# Reading a Mucin-6 minibinder, side chain by side chain

The target is a stretch of human Mucin-6 (MUC6): GHCSLEGGSFVTTFDARPYRFHGTCTYILLQSPQLPEDGALMAVYDKSGVSHSETSLVAVVYLSRQDKIVISQDEVVTNNGEAKWLPYKTRNITVFRQTSTHLQMATSFGLELVVQLRPIFQAYVTVGPQFRGQTRGLCGNFNGDTTDDFTTSMGIAEGTASLFVDSWRAGNCPAALERETDPCS

The starting design is a 119-residue minibinder: SEEEKIKEIREEVKKLTYESRKLLEEAKKAGDVQAAHMLYNAIWLLLEALKTGDPEKISEALLQLSDALIEVAEKRGDPEAVELLLEAQELLRKALKTGDPELIKEAIKLIKEAAELLG

In silico complex, binder last:
Amino acid sequence: GHCSLEGGSFVTTFDARPYRFHGTCTYILLQSPQLPEDGALMAVYDKSGVSHSETSLVAVVYLSRQDKIVISQDEVVTNNGEAKWLPYKTRNITVFRQTSTHLQMATSFGLELVVQLRPIFQAYVTVGPQFRGQTRGLCGNFNGDTTDDFTTSMGIAEGTASLFVDSWRAGNCPAALERETDPCS
Amino acid sequence: SEEEKIKEIREEVKKLTYESRKLLEEAKKAGDVQAAHMLYNAIWLLLEALKTGDPEKISEALLQLSDALIEVAEKRGDPEAVELLLEAQELLRKALKTGDPELIKEAIKLIKEAAELLG
């Protein structure tokens, strides 16, 4: 399964449903029982320059009981707040520079993250087949059906991306209201 | 009766799920991303368990909620809440082994007490 975070807050789910939103928060990108130690992947969005309504991805976070690995647009990788030299390795995770412009986080539990640092900060999430039907968050539920990919944190399938995205906020931030420009709603 | 006990457990789980949403919002307000993530997962598991009313699924979901609240309690330095939650988890594990719904009811009481300390 593939989920992508591209450009100005464009997302394509594991079921290939594209959508766009505008928000400035930390969001839960992926939760699954397949991720050990209560693992989750999170996406951080912030304002992206001259347009007051434009937002873009600024960091991706892998969080578990043991680790808080942050890959940010300043090209610094931290774990639990401490900067790490690459390649960086834990028991189950390796973070390394794939190319001059891309970092990769490889794991033993079927999650792979590739982060494009330049020219635009983008992220690409790949999960193995064991995740099928067992994901939640901004990347959708990976059940082969796009009609319920906008399932909120309370289990309600929404018709609009903005309500779905707002339900997955994980930080102290105002709700993002985006109703005018969602090409996938 | 056993049926009456299960029905009562489901009502208490519904109330606890609602209260857990309040704790989730507090975790988000505090910027506690770890607790927010764990509470999202626990609330989801509780809602799924309520669809069937399966006591085993309810117990597993309550174990996950207790883990989330221990994270909150440890960050606040509230050892009383931690002790209540650890005791609740022990009761839930025993409920899974024995099938005794009274153990689930007692665990829910302990979890609610801990949640009040944290709210």

The site combines strand residues of the target, including T26, I28, M42 and L63, with loops carrying Q31, D38, R65, M154 and A170. The binder faces it mainly with its second helix, flanked by the first and third. All complexes here are computer models, and every binding outcome is a prediction drawn from them rather than a measurement.

Each step is compared with the working design, the highest-ranked variant so far.

## 1. A36F

Should we expect A36F to leave binding intact, or change it? The prediction is a large change for the worse. A36, on the binder's second helix, rests its methyl group against target A170. With phenylalanine there, no reliable bound arrangement emerges, which suggests there is too little room for a ring.

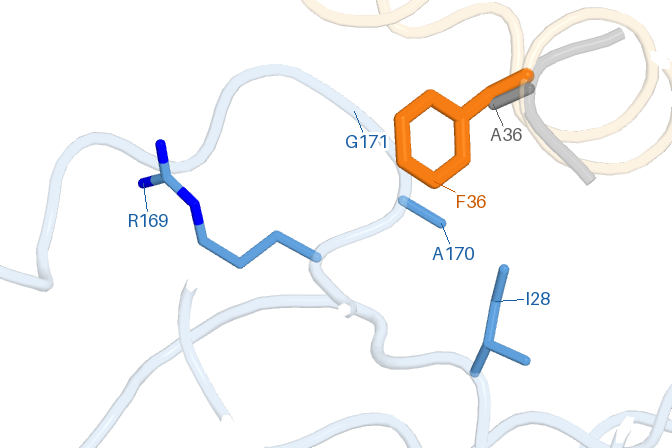
A36F, with the old side chain in gray, the new one in orange, and target I28, R169, A170 and G171 in blue. In every panel, a dashed line is a polar contact in that particular model; a bond that most other predictions lack is treated as absent in the text.

## 2. A36W

Does A36W make the binder less sticky toward the target? Yes, it is predicted to be far less sticky. Tryptophan is bulkier still, and the alanine's contact with target A170 again gives way to an uncertain complex. Crowding would account for both results, and A36 stays.

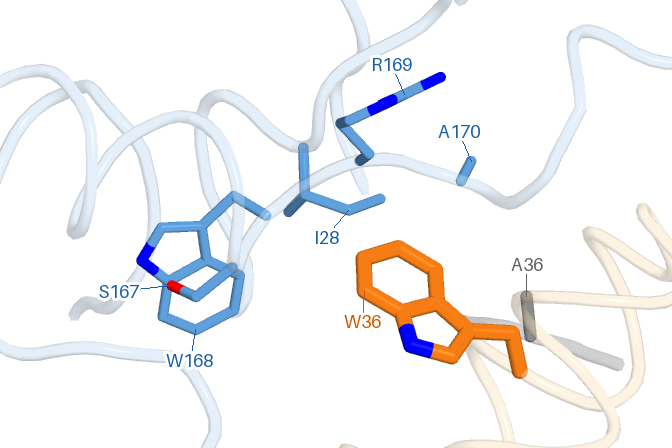
A36W beside target I28, W168, R169 and A170.

## 3. Q34Y

Is Q34Y likely to harm binding? No, it is predicted to help greatly. Q34, on the binder's second helix, touches only target L63. Tyrosine keeps that contact, extends along target S64 and R65, and hydrogen-bonds to the backbone of E37, D38 and R65. A broad ring tipped with a hydroxyl seems well suited to bridging these loops. Q34Y enters the working design.

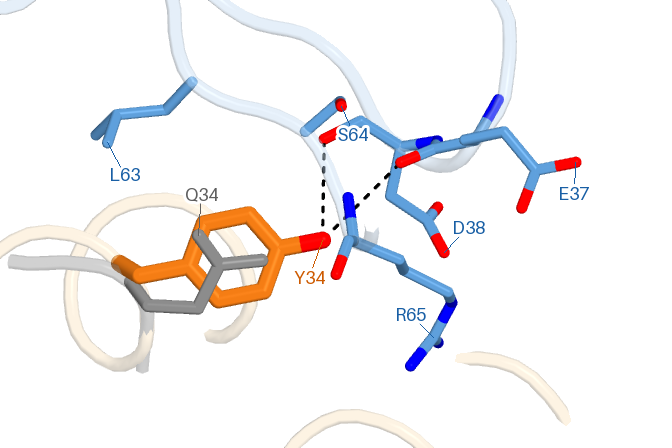
Q34Y among target E37, D38, L63, S64 and R65.

## 4. Y34H

Will Y34H preserve binding, or alter it? It alters predicted binding, much for the worse. Histidine still meets target L63 and R65 but loses S64 and the tyrosine's hydrogen bonds, probably because it cannot reach as far. Binder K29, V33 and A36 also lose contacts. Y34 stays.

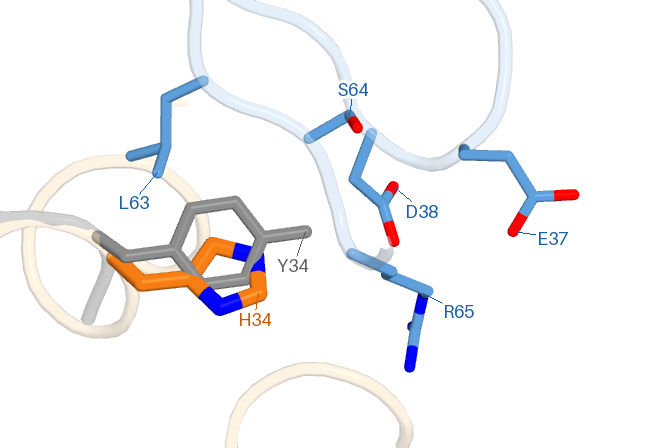
Y34H among target E37, D38, L63, S64 and R65.

## 5. Y40W

With Y40W, does the binder become less sticky? Yes, far less, according to the prediction. Binder Y40, on the second helix, lies against target I28, S153 and S167 through R169, hydrogen-bonding to the backbone of S167 and R169. The tryptophan variant cannot be placed with confidence, perhaps because its fused rings do not fit this space.

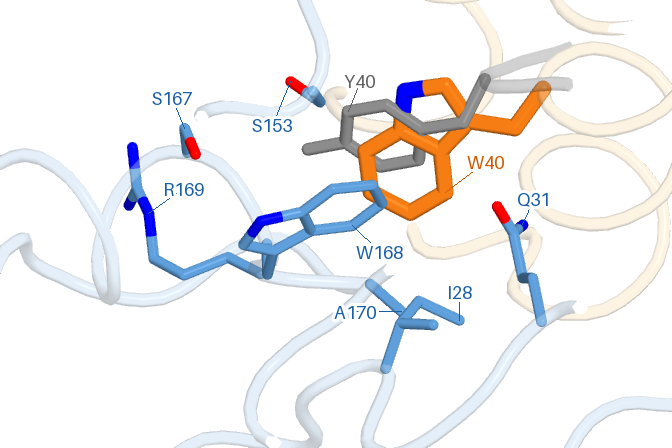
Y40W near target I28, S153, S167, W168 and R169.

## 6. H37R

Is H37R likely to be harmful? Yes, the computed penalty is large. H37, on the binder's second helix, nestles against target Q31, A40 and M42, with hydrogen bonds to Q31 and the backbone of D38. Arginine can also donate hydrogen bonds, yet it yields no dependable complex. Its length and charge may be a poor match for this spot.

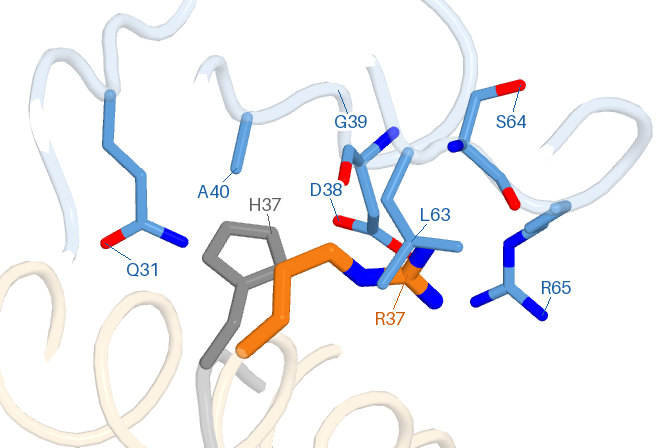
H37R near target Q31, D38, A40 and L63.

## 7. H37V

Should H37V leave binding as it is, or change it? Predicted binding changes sharply for the worse. Valine's side chain cannot replace histidine's hydrogen bonds around target Q31 and D38, and the binder's placement is again uncertain. The position appears to need both the shape and the polarity of the ring, so H37 remains.

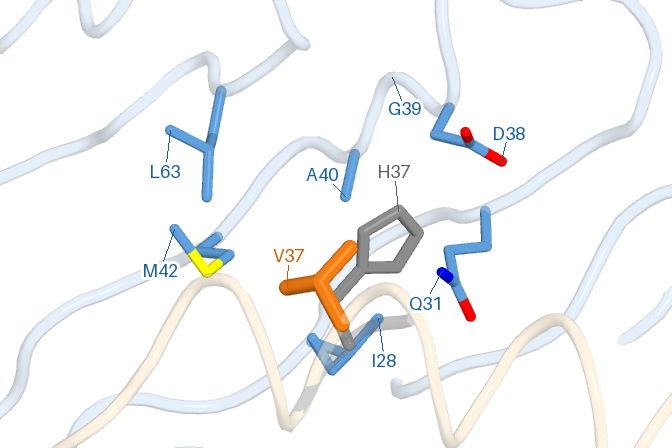
H37V near target Q31, D38, A40 and M42.

## 8. Y40F

Does the binder lose stickiness with Y40F? Yes, it is predicted to be less sticky. Phenylalanine retains most of the ring's packing, including target I28, S153 and W168. Removing the hydroxyl, however, removes the hydrogen bonds to the backbone of target S167 and R169. A new backbone hydrogen bond with target R136 apparently does not make up the difference.

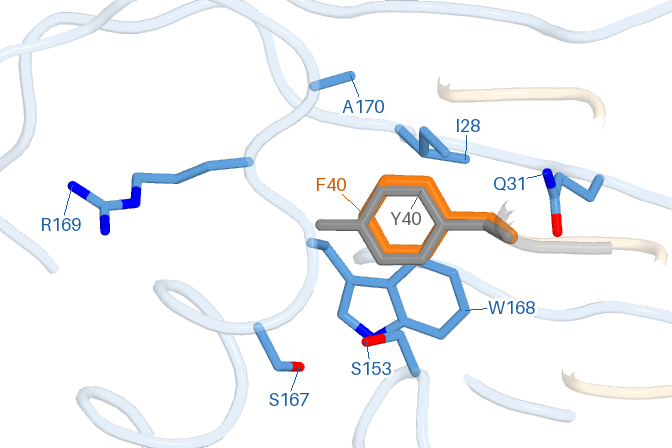
Y40F beside target I28, S153, S167, W168 and R169.

## 9. Y40M

Is Y40M likely to hurt binding? No, a benefit is predicted. Methionine gives up the tyrosine's hydrogen bonds and keeps only the packing against target I28 and W168, while binder Y34 gains a contact with target D38.

The contacts alone do not explain the gain. Possibly a flexible, nonpolar chain fits here more comfortably than a ring, and tyrosine's hydroxyl partly offsets an awkward fit. Y40M joins Q34Y in the working design.

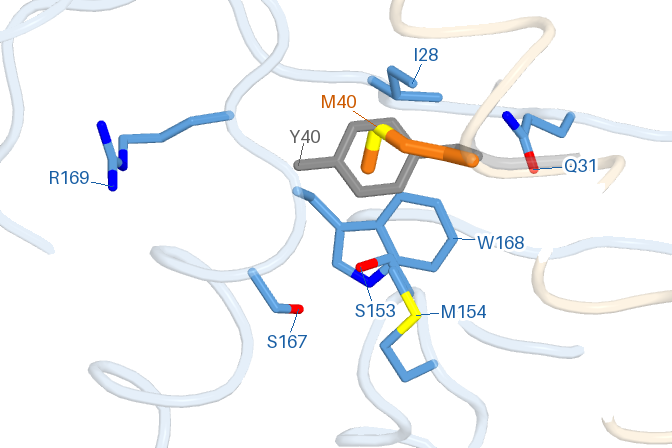
Y40M beside target I28, S153, S167, W168 and R169.

## 10. V33E+W44H

Should we expect V33E+W44H to change binding, or leave it intact? The pair leaves predicted binding about the same. Both second-helix positions keep their packing partners and add a hydrogen bond, E33 to target T26 and H44 to target R136. Meanwhile, binder L47 loses touch with target M154, and binder D67 loses its salt bridge to target R65. Gains and losses may cancel, and neither mutation is kept.

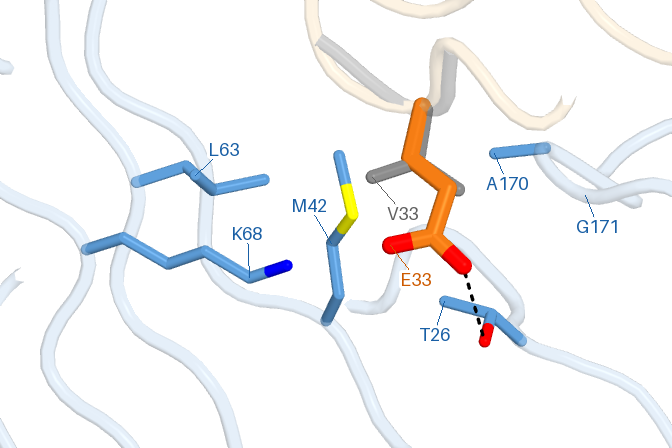
V33E near target T26, M42, K68 and A170.

## 11. T17I+V33L+Q64K

Is the binder less sticky with T17I+V33L+Q64K? No, it is predicted to be slightly stickier. Position 17, on the first helix, makes no lasting target contact before or after. L33 puts a larger nonpolar group against valine's partners, target T26, M42 and A170. On the third helix, K64 turns a hydrogen bond with target D38 into a salt bridge.

Binder Y34 loses its hydrogen bond to the backbone of target D38, and binder D67 its salt bridge to target R65. No single mutation can take credit for the small net gain, and all three are carried forward.

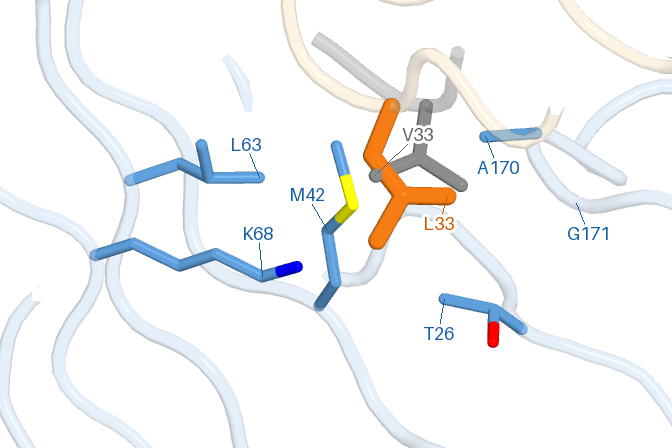
V33L near target T26, M42 and A170.

## 12. L33Q

Is L33Q likely to damage binding? No, it is predicted to be roughly neutral. Glutamine still lies against target T26 and M42, trading the A170 contact for hydrogen bonds to target T26 and K68. With both polar and nonpolar neighbors, this position seems able to use either chemistry. The working design keeps L33.

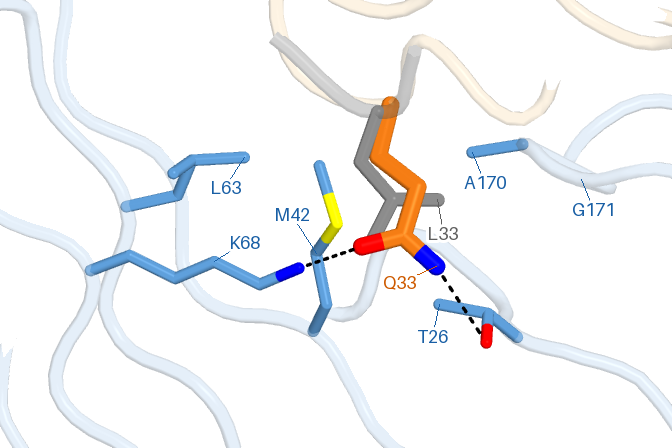
L33Q near target T26, M42, K68 and A170.

## 13. H37T

Does H37T leave binding intact, or shift it? It shifts modeled binding far for the worse. Threonine keeps the backbone hydrogen bond with target Q31 but loses histidine's other hydrogen bonds and its packing. Binder L33 also comes away from target T26 and M42, though binder N41 gains hydrogen bonds to target D38 and R136. Polarity alone appears insufficient, and H37 stays.

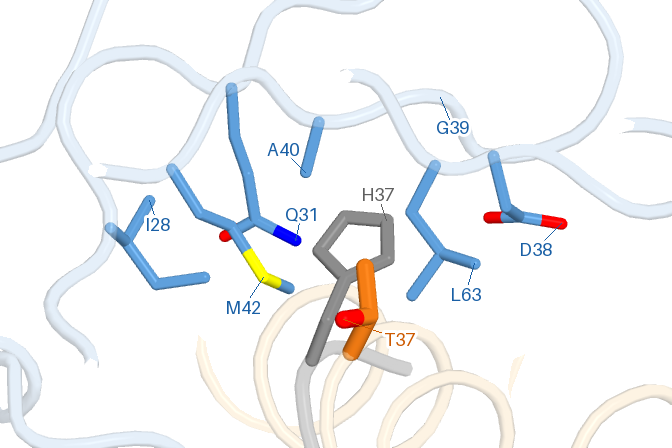
H37T near target Q31, D38, A40 and M42.

## 14. K29S

Does K29S cost the binder any stickiness? No, it is predicted to be about equally sticky. This first-helix residue hydrogen-bonds to target N172 through its backbone, and serine does the same, which probably explains the tolerance. The working design is unchanged.

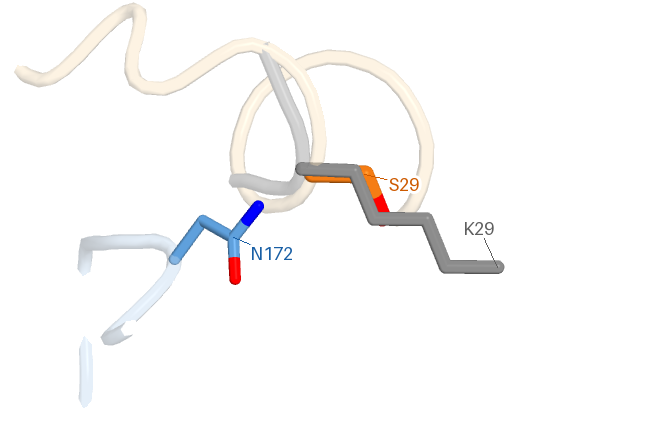
K29S beside target N172.

## What this target wants

The best design overall comes from step 11, carries T17I+V33L+Q34Y+Y40M+Q64K, and ranks far above the start, with a confidently predicted interface: SEEEKIKEIREEVKKLIYESRKLLEEAKKAGDLYAAHMLMNAIWLLLEALKTGDPEKISEALLKLSDALIEVAEKRGDPEAVELLLEAQELLRKALKTGDPELIKEAIKLIKEAAELLG

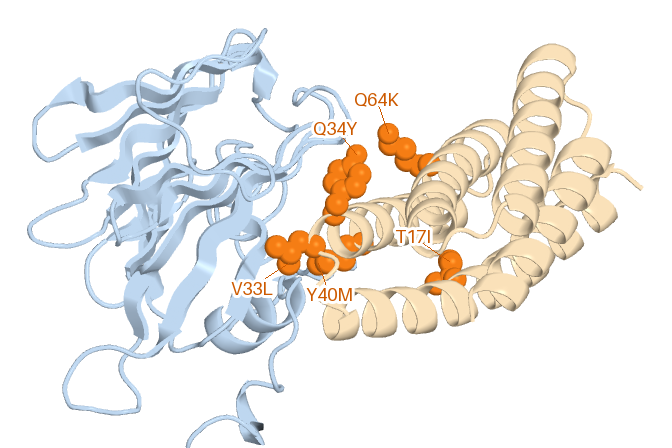
The final complex, with the target in pale blue, the binder in pale orange, and side chains that differ from the start as orange spheres.

The predictions favor an interface carried by the binder's second helix. They prefer tyrosine at 34 to reach the target's loop backbones, a small alanine at 36 against target A170, and histidine at 37 to combine packing with hydrogen bonds around target Q31. At 40, methionine against target I28 and W168 outranks every aromatic residue tried.

There seems to be more freedom at binder positions 33, which accepts leucine or glutamine, and 29, which binds through its backbone. Lysine at 64 complements target D38, though its own contribution is untested. The choices to avoid, by these predictions, are bulky rings at 36, histidine at 34, tryptophan or phenylalanine at 40, and arginine, valine or threonine at 37.